Substitutions in a nanobody against SdhE

The target is the FAD assembly factor SdhE from Alphaproteobacteria.

Target sequence: MTQAETQPDAAETRLKRLRFRAWHRGIKEMDIILGSFADKELAGLGADDLDRFEALLEVPDTQLYNWVSGREPVEDAHDHDLFRRICAFEDLSSRI

Starting nanobody, numbered sequentially rather than by an antibody scheme: EVQLVESGGGLVQPGGSLTLSCAASGFDFKYAALAWYRQAPGKKRELVAGITGSGGAVYMDSVKGRFTISRDNAKNSVYLQMNSLRAEDTAVYYCATLAIIDDGLRSVWGQGTLVTVSS

The two are predicted to dock like this:
């Protein structure tokens, strides 16, 4: 039995789940940063970047806040182009 | 007080080069992410390049290979080296960062520096 690729409905379901998780982190600023990024960019990400985004969502809120705010350096595993785009995302400036 | 001050803008011919500087003060610069944006007349402001505290960079497609963002933590400064400039690069360039002000994370913007590329 050959493995089938993910159906479009499953891919849409994954995107909806990631957007929901991004908006429901617990820290207001993190919700806005990650949620707004997901609303605008998530549908355009390739599979590797979706995996990276999902991995970032597994990071505890306080740690992610410390990375984005510059209190602590980002861990090497998450220091990739996607994280850099999130840190530079302009939507926070328009909302705050 | 958190401040970003851009400098280095000017008039340059197509194909020329220019280096923009952004001097930061009033916050802990060491791990802060900073970005350059630009806004051309009649257009929305757009991200040009970003740099994290580790020195990792991201670029918009139209400037990849031509522009380089870098940082110097000893000088609390971020730079944008712009090579092979084109007329469409004409814009006001802004430096921006996220900083904690009071108990909230806020965007901070500089005043902007004008780059004009004229044939």
């Amino acid at each position: 039995m050959t493995q089938a690729e993910t159906q479009p409905d499953a891919a849409e379901t994954r995107l909806k789940r990631l957007r929901f998780r991004a908006w429901h982190r617990g820290i207001k600023e993190m919700d806005i940063i990650l949620g707004s990024f997901a609303d605008k960019e998530l549908a355009g990400l390739g599979a590797d970047d979706l995996d990276r985004f999902e991995a970032l969502l597994e990071v505890p809120d306080t740690q992610l806040y410390n990375w984005v705010s510059g209190r602590e350096p980002v861990e090497d595993a998450h220091d990739h182009d996607l994280f850099r785009r999130i840190c530079a995302f302009e939507d926070l400036s328009s909302r705050i | 007080e958190v401040q970003l001050v851009e400098s280095g803008g000017g008039l340059v011919q197509p194909g020329g080069s220019l280096t923009l500087s952004c001097a930061a003060s009033g916050f802990d610069f060491k791990y802060a992410a900073l970005a350059w944006y630009r806004q051309a007349p009649g257009k929305k402001r757009e991200l040009v390049a970003g740099i994290t505290g580790s020195g990792g960079a991201v670029y918009m497609d139209s400037v990849k290979g031509r522009f380089t963002i870098s940082r110097d933590n000893a000088k609390n400064s971020v730079y944008l080296q712009m090579n092979s400039l084109r007329a469409e690069d004409t814009a006001v360039y802004y430096c921006a960062t996220l900083a904690i002000i009071d108990d909230g994370l806020r965007s901070v913007w500089g005043q902007g520096t004008l780059v004009t590329v004229s044939s």

Every structure and binding outcome here is a prediction, with no laboratory measurement behind it.

The first mutant carries L105N in CDR3. The binder's Leu105 lies against target Glu29, Tyr65, Ser69 and Leu92, and its backbone hydrogen-bonds to Glu29. Predicted affinity falls steeply. The mutant cannot be placed reliably on the target, so its contacts are unknown, but a small polar amide is probably a poor replacement for leucine beside Tyr65. The starting design remains the current lead.

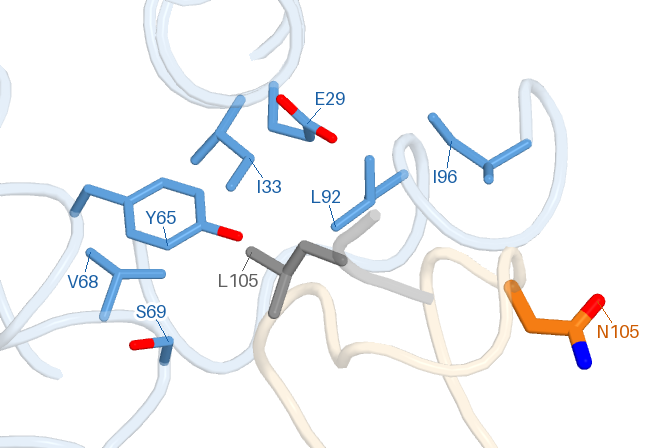
L105N is overlaid on the lead's pose, with the old side chain gray, the new one orange, and target residues including Glu29, Tyr65 and Leu92 blue. The close-ups each come from a single predicted structure, whose polar contacts are dashed; the description keeps to bonds found in a majority of the models.

The next mutant combines A57Q and L105Q. Ala57 in CDR2 only grazes target Asp81 and Arg84, while Leu105 covers the patch around target Tyr65. The pair is far inferior by the score and yields no dependable complex. A second amide at 105 fits the idea that this site prefers a nonpolar side chain, although A57Q may share the blame.

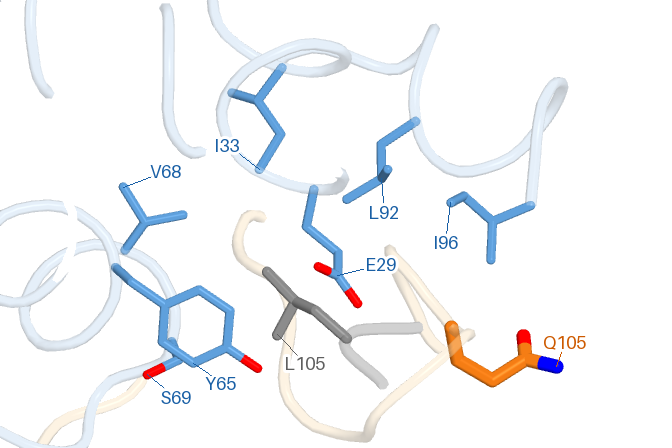
L105Q is overlaid on the lead's pose near target Glu29, Tyr65, Ser69 and Leu92.

G56W and R106V come together. Gly56 in CDR2 brushes target Arg84, and Arg106 in CDR3 has no lasting contact with the target. The combination is predicted to weaken binding greatly, and the binding mode becomes uncertain. Lost contacts do not explain this; tryptophan may crowd the interface, or either substitution may reshape its loop.

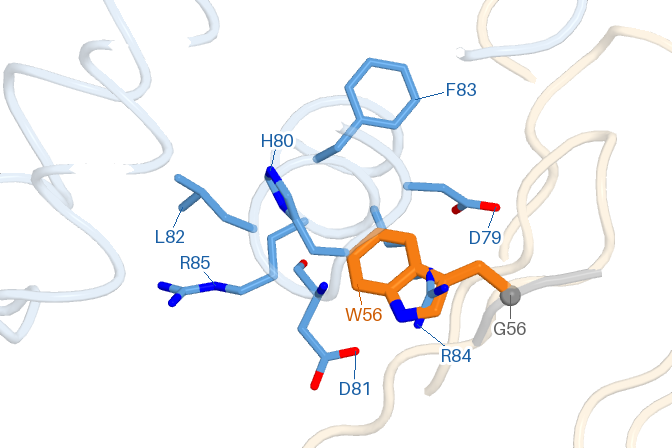
G56W is overlaid on the lead's pose beside the target stretch from Asp79 to Arg85.

Another mutant pairs T52N with I100E. Thr52 in CDR2 rests on target Arg84, and Ile100 in CDR3 meets target Tyr65, Ser69 and Arg71. It underperforms badly in silico, with no trustworthy placement. Glutamate might seem a natural partner for Arg71, but isoleucine's nonpolar contact may be worth more. The effects of the two substitutions cannot be separated.

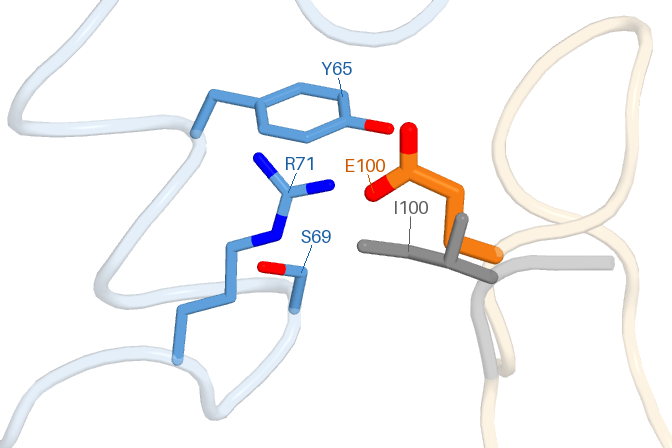
I100E is overlaid on the lead's pose with target Tyr65, Ser69 and Arg71.

T52L alone replaces the same threonine, whose contact is with target Arg84. Predicted affinity rises. Leu52 keeps that contact and also reaches target Phe83 and Cys87, while the backbone of binder Ala57 gains a hydrogen bond to Arg84. The longer aliphatic side chain probably fills a hydrophobic space along this target helix. This mutant becomes the current lead.

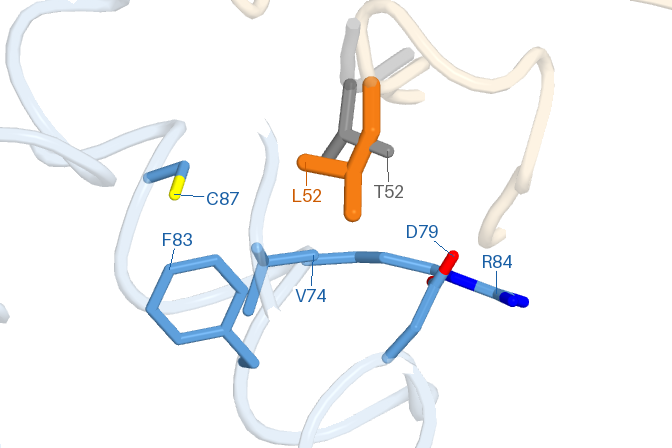
T52L is shown with target Val74, Asp79, Phe83, Arg84 and Cys87.

On that background, A96M and G104L alter CDR3. Ala96 makes no persistent target contact, and Gly104 skims target Glu29 and Tyr65. Together they are expected to hurt a great deal. No reliable complex emerges, and the sparse original contacts offer no explanation. The added bulk may disturb the loop in this sequence context.

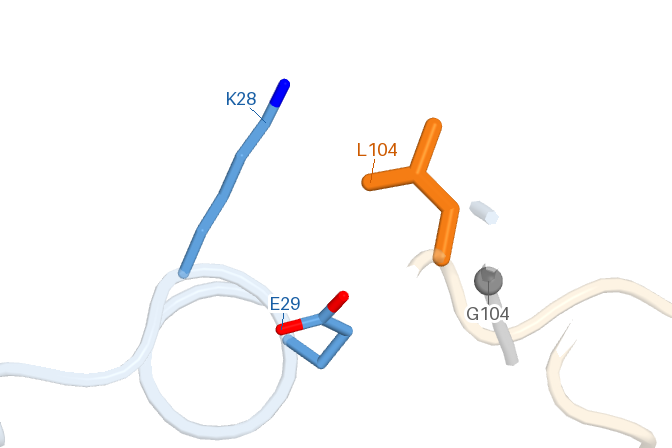
G104L is shown near target Lys28 and Glu29.

Y31L changes CDR1, where Tyr31 lies along the target loop at Gly70, Glu72 and Pro73. The mutant is inferior by the score. Leu31 touches the same residues, so the difference may lie in the quality of the fit: a flat aromatic ring can cover proline and exposed backbone better than a branched side chain.

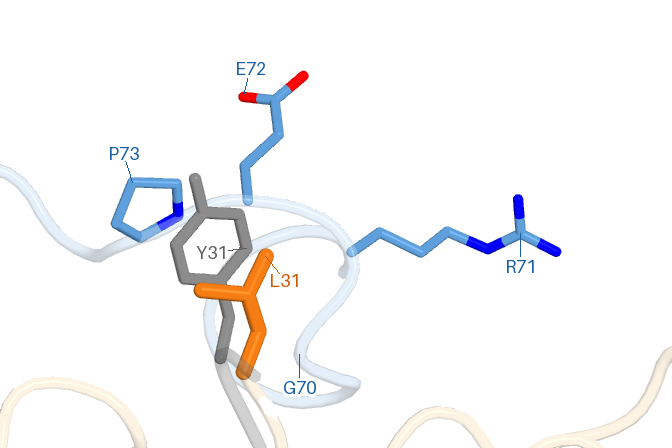
Y31L is shown against target Gly70, Arg71, Glu72 and Pro73.

Y31H puts a different ring in place of the tyrosine on that loop. Predicted affinity falls sharply, and the model finds no convincing arrangement. Histidine is smaller and more polar than tyrosine, which suggests that a ring alone is not enough.

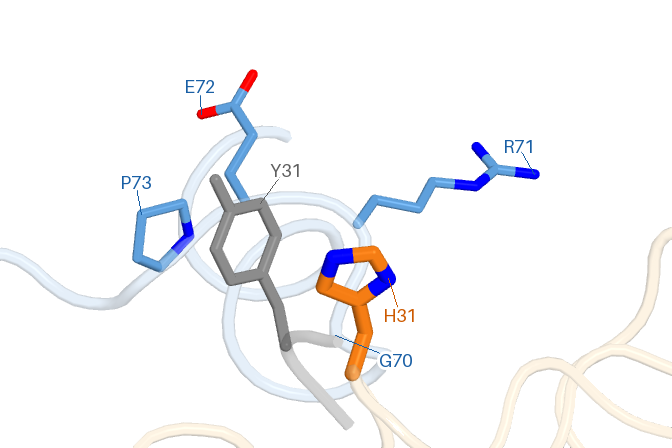
Y31H is shown beside the target loop from Gly70 to Pro73.

Y31W is combined with V58K. Tyr31 contacts the loop around target Pro73, and Val58 in CDR2 sits against target Asp81, Arg84 and Arg85. This mutant underperforms by a wide margin in silico, leaving its contacts unresolved. Tryptophan may be too large, and lysine would bring positive charge near the target's arginines; either could be responsible.

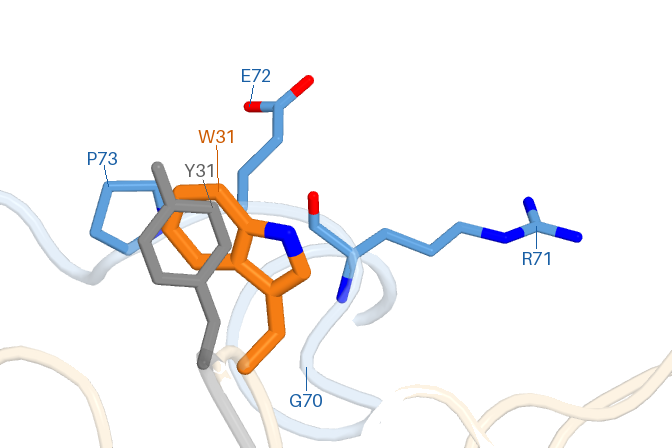
Y31W is overlaid on the lead's pose at target Gly70 through Pro73.

Y31R exchanges the tyrosine next to target Gly70, Glu72 and Pro73 for a positively charged residue. It is predicted to weaken binding severely. There is no dependable structure to inspect, but any attraction to Glu72 apparently fails to make up for the lost ring.

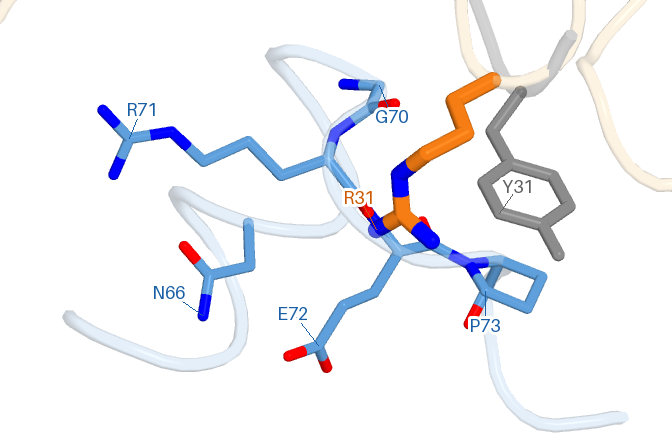
Y31R is overlaid on the lead's pose with target Asn66 and Gly70 through Pro73.

S54Y and L105W introduce aromatic residues into separate loops. Ser54 in CDR2 hydrogen-bonds to target Asp79, and Leu105 contacts target Glu29, Tyr65, Ser69 and Leu92. By the score, the mutant is far inferior, and its position on the target is uncertain. Tyrosine may break the serine's short-range bond, or tryptophan may overfill the leucine site.

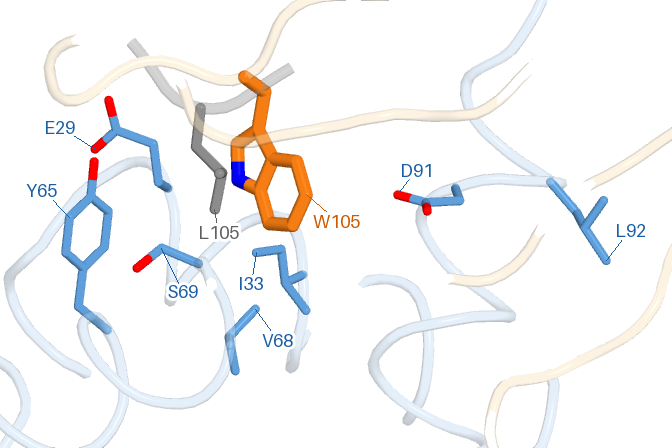
L105W is shown among target residues including Glu29, Tyr65, Ser69 and Leu92.

The next pair is A35Y and L52F. Binder Ala35 touches target Ala88, while Leu52 nestles against target Phe83, Arg84 and Cys87. These substitutions are expected to hurt substantially. No credible complex results. Both enlarge side chains facing the same helix, so crowding is plausible, though neither is tested alone.

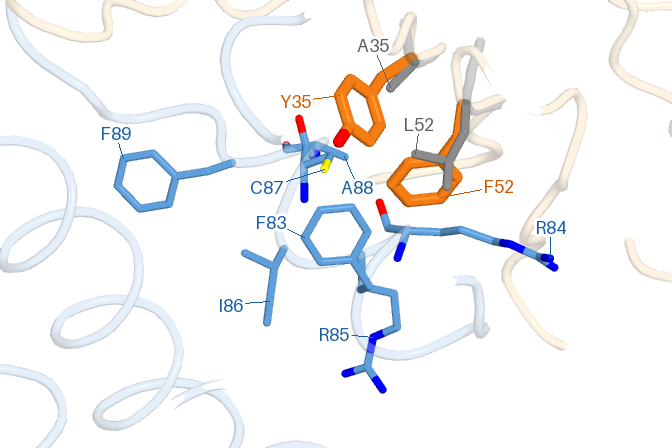
L52F and A35Y are overlaid on the lead's pose along target Phe83 through Phe89.

I100Q replaces the CDR3 isoleucine, which in the current lead leans on target Ser69 and Arg71. Predicted affinity falls a long way. Gln100 forms a hydrogen bond to target Tyr65 but gives up the isoleucine's packing. A polar group must shed water to make such a bond, so the gain probably does not repay the lost nonpolar contact.

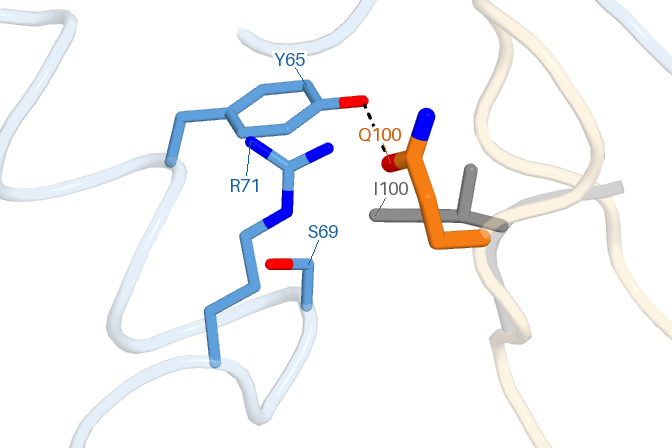
I100Q is shown with target Tyr65, Ser69 and Arg71.

Y31F and L98G are made together. Tyr31 covers target Gly70, Glu72 and Pro73, and Leu98 in CDR3 touches target Leu92. The mutant underperforms heavily in silico and has no well-defined binding mode. Glycine removes a side chain and may loosen CDR3, so the result cannot show whether the tyrosine hydroxyl matters. The current lead still carries only T52L.

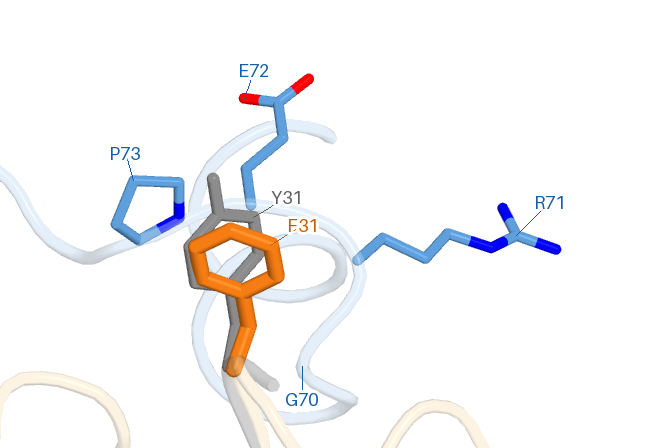
Y31F is overlaid on the lead's pose beside target Gly70 through Pro73.

L98R is paired with G104L. Leu98 contacts target Leu92, whereas Gly104 has only glancing contact with target Glu29 and Tyr65. The pair is predicted to strengthen binding. Arg98 lies against target Ile33 and hydrogen-bonds to the backbone of target Cys87 and Phe89, while Leu104 merely brushes Glu29. In the binder's framework, Tyr37 gains a hydrogen bond to the backbone of target Glu90, and Arg45 and Trp109 pick up target Leu92 as binder Leu105 loses it. Arginine plausibly suits the backbone carbonyls exposed at the end of the target helix, although its effect is not isolated. Both substitutions join T52L in the current lead.

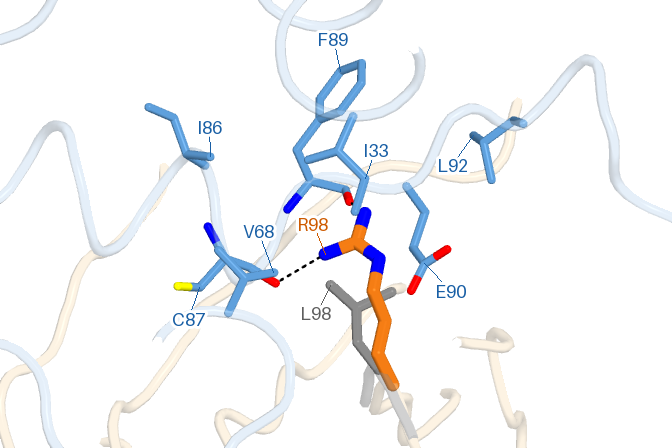
L98R is shown with target residues including Ile33, Cys87, Phe89 and Glu90.

A33P and A96M follow. Ala33 in CDR1 lightly touches target Cys87, and Ala96 now grazes target Glu90. This mutant outperforms the current lead in silico and replaces it. Pro33 fits against target Val68 and Cys87, while Met96 only skims target Ala88 and Glu90. Binder Arg98 gains a salt bridge to Glu90, and binder Tyr37 stops packing against that residue but keeps its bond to the backbone. Proline may add nonpolar contact and stiffen CDR1, though the credit belongs to the pair. A96M and G104L, which fare poorly together earlier, are now both present, so their effect seems to depend on the surrounding residues.

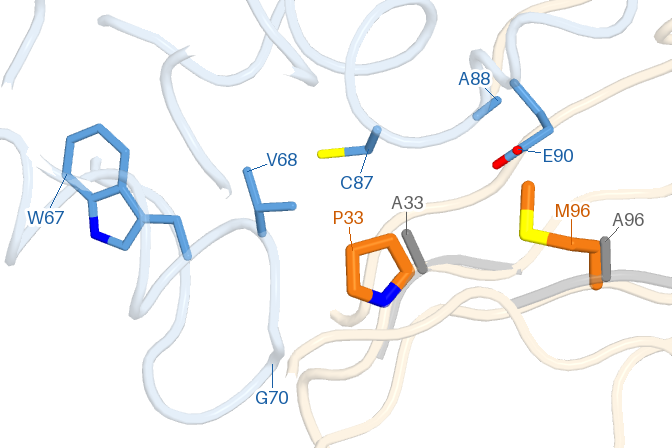
A33P and A96M are shown with target residues including Val68, Cys87, Ala88 and Glu90.

The best design overall carries A33P, T52L, A96M, L98R and G104L. It is far superior to the starting nanobody by the score, and its interface is modelled with confidence.

Final sequence: EVQLVESGGGLVQPGGSLTLSCAASGFDFKYAPLAWYRQAPGKKRELVAGILGSGGAVYMDSVKGRFTISRDNAKNSVYLQMNSLRAEDTAVYYCMTRAIIDDLLRSVWGQGTLVTVSS

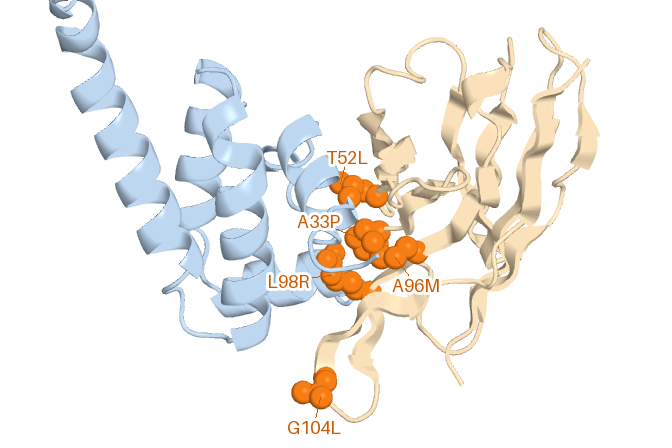
The final complex shows the target in pale blue and the binder in pale orange, with side chains that differ from the start as orange spheres.

Along the target helix from Asp81 to Ala88, the predictions favor modestly sized nonpolar binder residues: Pro33, Ala35, Leu47, Leu52 and Val58. Of the gains, only leucine at 52 is established by a single substitution. Where the helix ends, the favored design has Arg98 bonding to the target backbone and pairing with target Glu90. Binder Tyr37 and Ser107 add hydrogen bonds nearby, and Tyr37, Arg45 and Trp109 surround target Leu92. Toward the helix's other end, binder Ser54 bonds to target Asp79.

Elsewhere, the predictions favor keeping tyrosine at 31 against target Gly70, Glu72 and Pro73, and aliphatic side chains at 100 and 105 around target Tyr65. They argue against leucine, histidine or arginine at 31, and against polar replacements at 100 or 105, even when a new hydrogen bond appears. Large aromatic residues at 35, 52, 54, 56 and 105 also look unfavorable, though each is seen only alongside another substitution.